Changing a minibinder against a Sphingobacteriaceae hydrolase

The target is a metal-dependent hydrolase of the endonuclease/exonuclease/phosphatase family from Sphingobacteriaceae, and the sequence used may be a single domain of it. The site is built almost entirely from loops, which mix charged and polar side chains with a few nonpolar ones.

Target sequence: MKKHFFSYLTCFLFCCFSSTVSAQRIKILSYNIHHANPPSEKGHVINLDTIAAIIKKTNADLVGLQEIDVNLGRSKNVDQAKKLAELTGMHYFFSKGINLDKGEYGTVILSKYPIIRSERFELPSPVKSELRSLAVIEVKIKGKTIKFANTHLDLNEENRLEQCAFILDKFKNDKGLVVFVGDLNAEPEEAPIKNLTQVFTKSQIPNGLTIPEVNPKKEIDFIMVNKPRQYKFEHHQVLKETYASDHRPVYVEIVGK

The binder is a helical miniprotein of 86 residues, which at the outset has no reliably modelled position on the target.

Starting binder sequence: GIEEIFDELDKDSQKFVILMNKLADELQTALDNVEIDKLIPLLEELEKEYKPHNAAGKVDQIVMDYFFDIVEKKKKEVYEKIFENL

All structures and binding effects described here come from computation rather than experiment. Each trial is compared with the baseline, meaning the best design up to that point, and the changes named are always in the binder.

Trial 1. With F68N, computed binding goes down. The change replaces a large aromatic side chain on helix 4 with a small polar amide, giving up nonpolar surface. Neither version settles on the target with any confidence, so the loss cannot be traced to a contact, and the starting design remains the baseline.

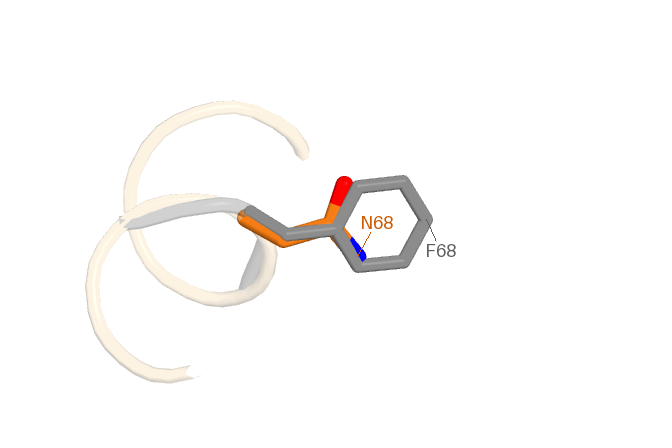
F68N is shown with the old binder laid onto the new pose and no target residue near enough to draw; in the close-ups, old side chains are gray, new ones orange and target residues blue. Here and below, any dashes link polar atoms that lie close in one sampled model; a bond that most other predictions lack is treated as absent in the text.

Trial 2. N54I and F68S together give a lower predicted affinity. Helix 3 trades an amide for a branched hydrocarbon, while helix 4 trades its phenyl ring for a small hydroxyl side chain. The binder's placement is still uncertain and the two effects cannot be separated. Neither change is kept.

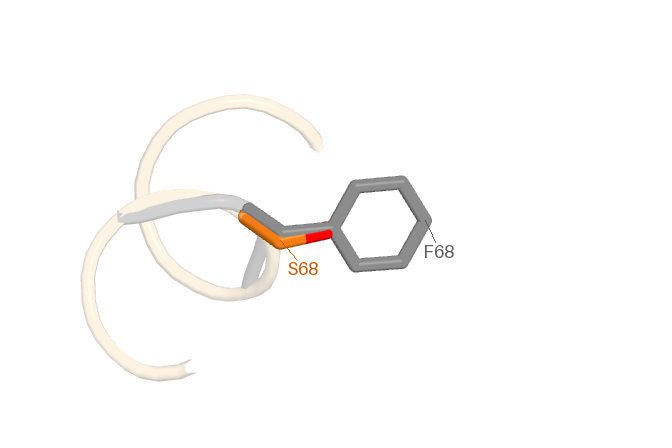
F68S, with the old binder laid onto the new pose and no target residue close enough to appear.

Trial 3. The combination of P52W, D65Y and F83E is predicted to be damaging. It adds aromatic bulk on helices 3 and 4 and puts an acid in place of the ring near the end of helix 4. No dependable arrangement with the target emerges to explain the result, and the baseline stands.

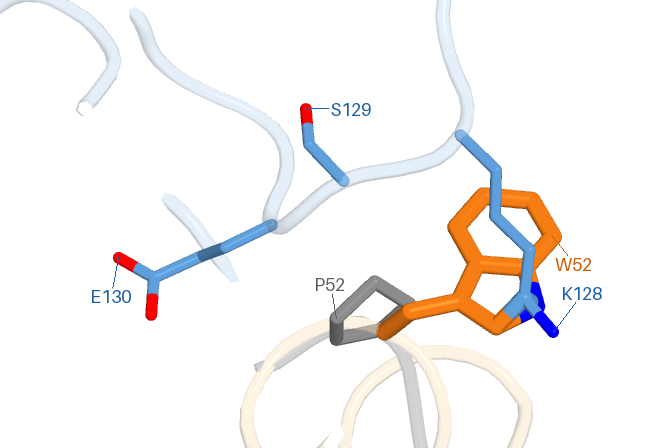
P52W beside target Lys128, Ser129 and Glu130, with the old binder laid onto the new pose.

Trial 4. N54L, Q61L and F68I leave predicted binding reduced. Two amides and an aromatic ring all become aliphatic side chains, which can fill nonpolar space but cannot form hydrogen bonds. This greasier surface does not give the binder a definite place on the target, and the set is dropped.

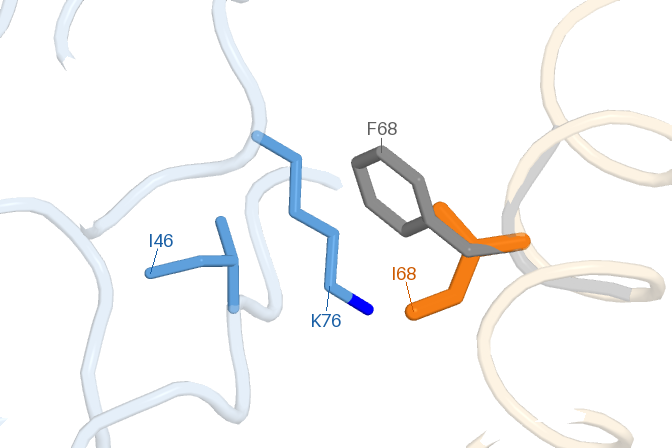
F68I near target Ile46 and Lys76, with the old binder laid onto the new pose.

Trial 5. For P52R, predicted affinity is lower. Replacing a proline on helix 3 with arginine frees the backbone and adds a long, positively charged side chain. The complex remains too uncertain to show why this is unfavorable, and Pro52 stays.

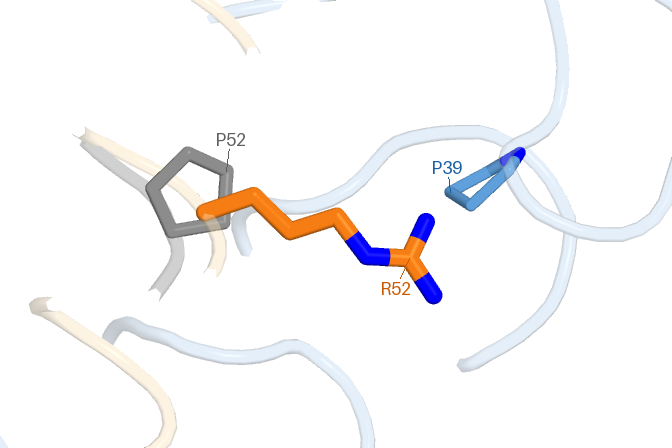
P52R near target Pro39, with the old binder laid onto the new pose.

Trial 6. When D65R is paired with Y79F, computed binding goes down. Both lie on helix 4, where the first reverses a charge and the second removes a hydroxyl from a ring. Again there are no trustworthy contacts to compare, so the starting design is retained.

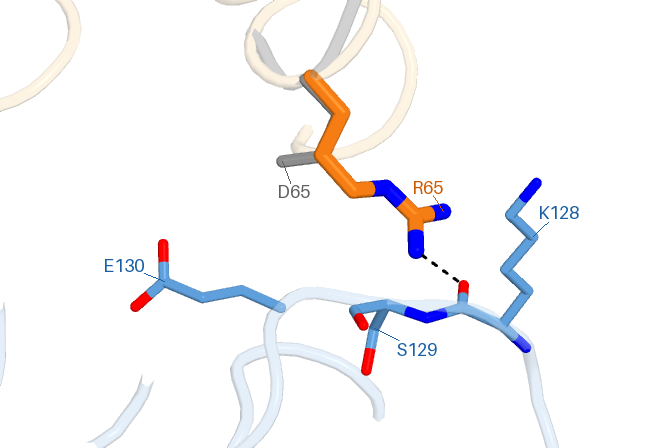
D65R with target Lys128, Ser129 and Glu130, the old binder being laid onto the new pose.

Trial 7. With F83Y, predicted binding is improved. The binder now takes up a confident position, in which Tyr83, near the end of helix 4, rests against target Lys128, Ser129 and Glu130. The only chemical difference is a hydroxyl. Tyrosine plausibly suits this loop because it keeps a broad ring for packing while offering a polar tip to polar surroundings, although no specific hydrogen bond is identified. This design becomes the baseline.

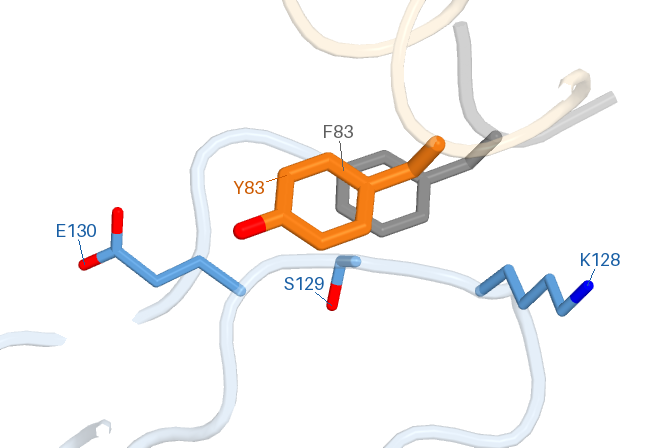
F83Y against target Lys128, Ser129 and Glu130.

Trial 8. K51Y with P52K is predicted to be strongly damaging. In the baseline, Lys51 on helix 3 lies against target Pro39 and forms a salt bridge with target Glu213, while Pro52 just grazes target Ser40. The pair removes the charge that made that bridge and puts a new one next door, and the binder loses its defined position. Either change, or their combination, could be responsible, and both are set aside.

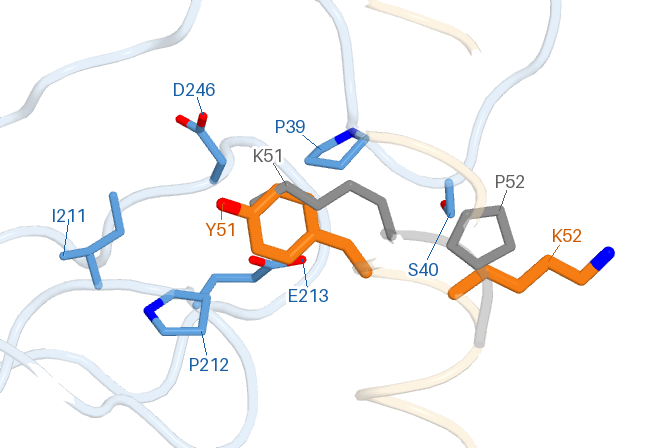
K51Y and P52K among target Pro39, Ser40, Ile211, Pro212, Glu213 and Asp246.

Trial 9. D69S and E80Q make computed binding go down sharply. Both remove negative charge from helix 4. Asp69 forms a salt bridge with target Lys217 in the baseline, whereas Glu80 only brushes target Asn156, and the variant can no longer be placed reliably. The lost salt bridge is the likelier cause, since serine is short and neutral, but it is not tested separately. Both acids stay.

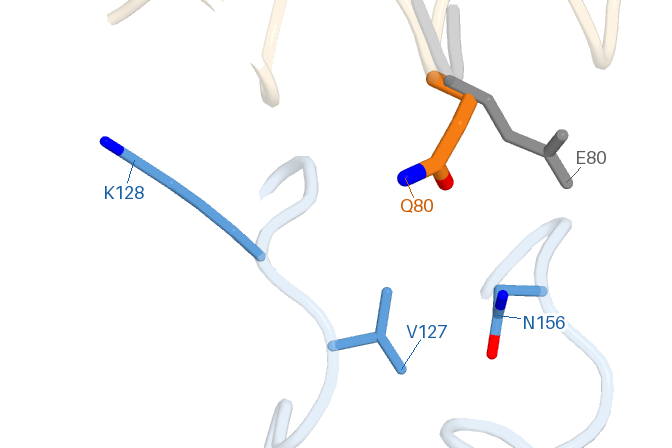
E80Q near target Val127, Lys128 and Asn156.

Trial 10. Predicted affinity is much lower with L86W. Leu86, the binder's C-terminal residue, sits in a loop and hydrogen bonds to target Lys128 through its backbone. Tryptophan has the same backbone atoms, yet the modelled complex becomes uncertain. Its bulk may disturb how the tail lies, though the contacts do not establish this. Leucine is retained.

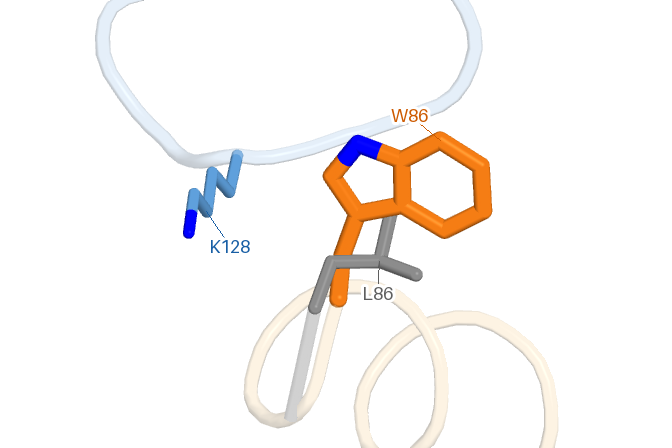
L86W beside target Lys128, with the variant laid onto the earlier design's pose.

Trial 11. With K48L, E72M and Y83H, predicted binding is greatly reduced. In the baseline, Lys48 on helix 3 hydrogen bonds to target Asn37 and to the backbone of target Glu41. On helix 4, Glu72 has a glancing contact with target Ile211, and Tyr83 covers the target loop from Lys128 to Glu130. Leucine cannot make the lysine's hydrogen bonds and histidine offers a smaller ring than tyrosine, so there is more than one plausible reason why the variant has no settled position. None of the three is carried forward.

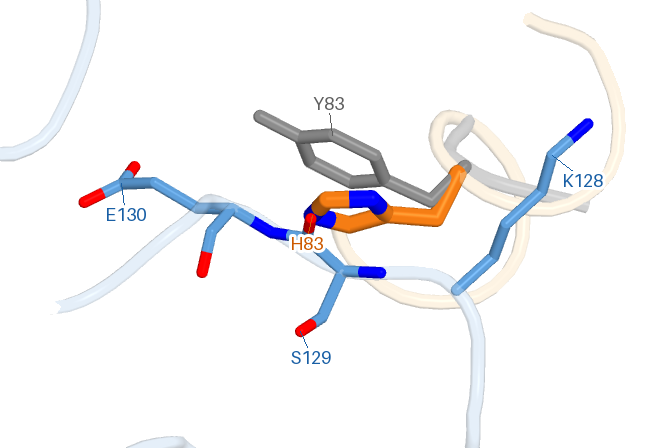
Y83H at target Lys128, Ser129 and Glu130, with the variant laid onto the earlier design's pose.

Trial 12. K48Y and K51Y together make computed binding go up by a large margin. Tyr48 gives up the lysine's hydrogen bonds to target Asn37 and Glu41 and forms one with target His44. Tyr51 loses the salt bridge to target Glu213, but keeps the packing on target Pro39 and extends it to target Asp246. Broad rings with polar tips may fit these loops better than flexible lysines do. K51Y also appears in trial 8, so its outcome depends on the accompanying change, and losing the salt bridge cannot by itself explain that earlier drop. The gain belongs to the pair, which enters the baseline.

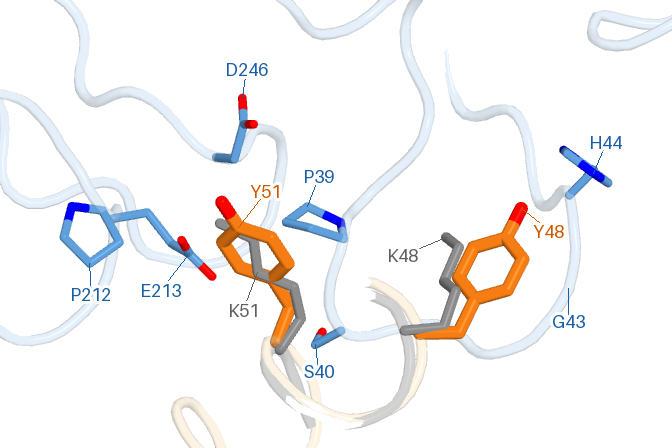
K48Y and K51Y with target Pro39, Ser40, Gly43, His44, Pro212, Glu213 and Asp246.

Trial 13. I62V is predicted to be damaging. It shortens a helix 4 side chain by one carbon, and neither version makes a lasting contact with the target. The interface offers no explanation, although poorer packing within the binder is a possibility. Ile62 stays.

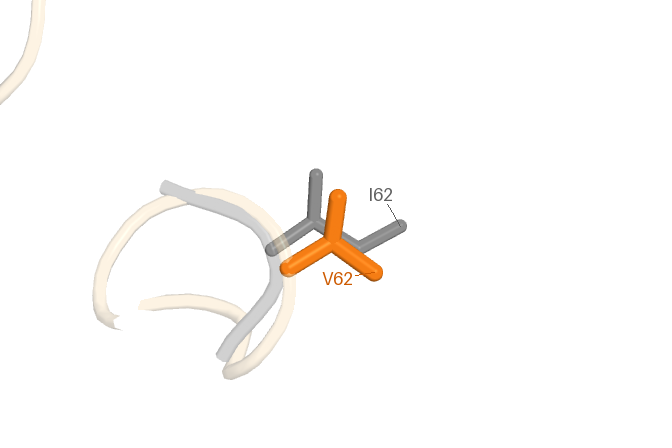
I62V, with no target residue within drawing distance.

Trial 14. Y79L gives a far lower predicted affinity. Tyr79 on helix 4 packs against target Leu155, and with leucine in its place the binder has no dependable position. Leucine would seem a natural partner for another leucine, so a simple hydrophobic match is apparently not enough. The change removes both the ring and its polar group, and either could matter. The baseline is kept.

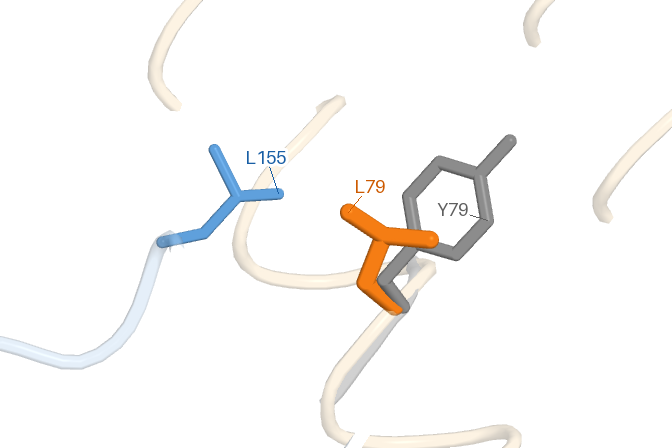
Y79L next to target Leu155, with the variant laid onto the earlier design's pose.

Trial 15. With E3D, predicted binding is essentially unchanged. This helix 1 position has no persistent contact with the target before or after, and the shorter side chain keeps the negative charge, which fits the neutral result. The change is not adopted.

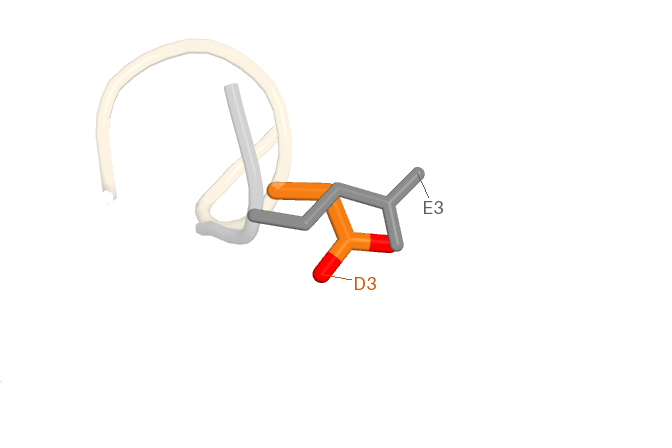
E3D, with no target residue close enough to be shown.

Trial 16. The set F68Q, K75H and Y83F, all on helix 4, is predicted to be severely damaging. In the baseline, Phe68 nestles against target Ile211, Pro212, Lys217 and Lys218, where its ring can cover nonpolar residues and the hydrocarbon stems of the lysines. Tyr83 lies on target Ser129 and Glu130, and Lys75 has no regular target partner. The variant loses its confident placement. Removing the ring at 68 and reversing the gain of trial 7 are both credible causes, but their shares are unknown. The baseline stands.

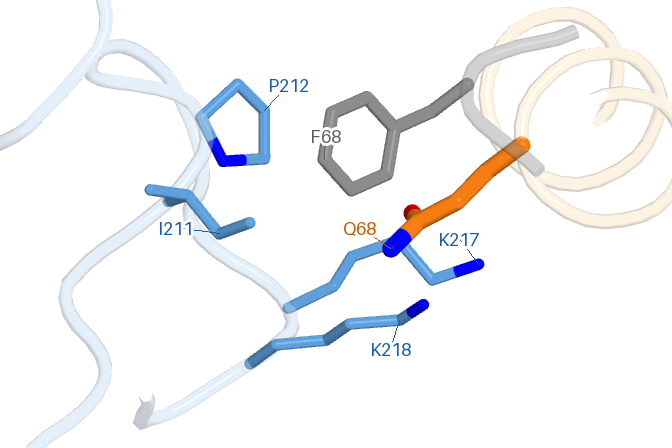
F68Q among target Ile211, Pro212, Lys217 and Lys218, with the variant laid onto the earlier design's pose.

Trial 17. P52K, F67Y and Y79N together are predicted to be advantageous. On helix 3, Pro52 packs on target Ser40 and Lys42, while Lys52 only skims Ser40. On helix 4, position 67 has no steady target contact with either ring, and Asn79 keeps the packing on target Leu155. The new contacts appear elsewhere: Tyr48 now lies against target Ser40 and Glu41, and Tyr51 against target Glu213. Removing the proline may let helix 3 seat these rings better, but no change is isolated, and P52K was also part of the unfavorable pair in trial 8. Asparagine's acceptance at 79 suggests that the leucine of trial 14 lacked polarity or a suitable shape more than a ring. All three changes are kept.

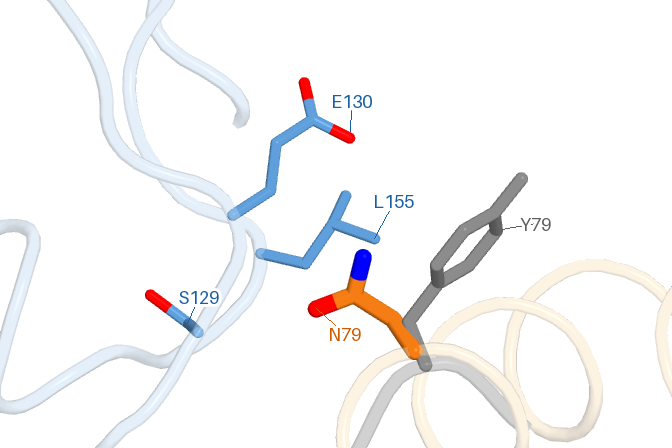
Y79N with target Ser129, Glu130 and Leu155.

The design from trial 17 is the best overall. It carries K48Y, K51Y, P52K, F67Y, Y79N and F83Y, its interface is modelled with confidence, and its predicted binding is far better than that of the start.

Final binder sequence: GIEEIFDELDKDSQKFVILMNKLADELQTALDNVEIDKLIPLLEELEYEYYKHNAAGKVDQIVMDYYFDIVEKKKKEVNEKIYENL

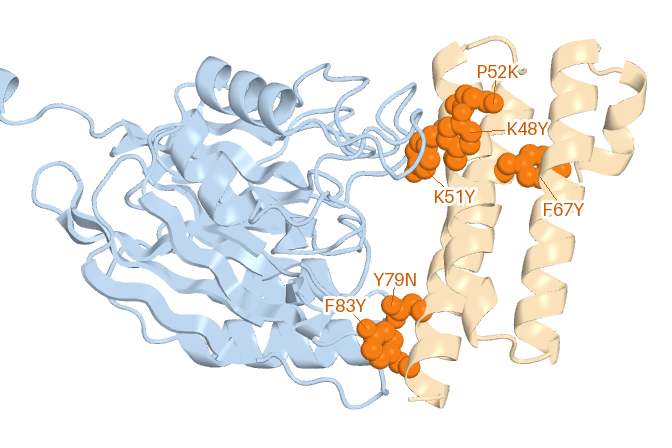
The whole final complex, with the target in pale blue, the binder in pale orange and the side chains that differ from the start as orange spheres.

The predictions favor a binder that lays aromatic side chains from helices 3 and 4 across the target's loops, with polar contacts between them. On helix 3 they favor a pair of tyrosines: Tyr48 on target Ser40, Glu41 and Lys42, and Tyr51 on target Pro39, Glu213 and Asp246. On helix 4 they favor tyrosine over phenylalanine at 83, against target Ser129 and Glu130, and this is the only gain traced to a single change. Phe68 supplies a nonpolar ring for target Ile211, Pro212, Lys217 and Lys218. Position 79, against target Leu155, accommodates tyrosine or, alongside other changes, asparagine, both of which carry a polar group.

In the middle of the modelled interface, binder Asn54 hydrogen bonds to the backbone of target Val214, and binder Gln61 to target Asn215. Target Lys217 receives a backbone hydrogen bond from binder Asp65 and a salt bridge from binder Asp69. These contacts suggest keeping amides at 54 and 61 and acids at 65 and 69, though none of these positions is tested alone.

The predictions disfavor leucine at 79, tryptophan at 86 and valine at 62. Every variant that replaces Phe68 or Tyr83, or neutralizes Asp69, also has lower computed binding, mostly in combination with other changes. Positions 48, 51 and 52 are best judged together, since the same change there can be part of a predicted gain or a predicted loss depending on its neighbors.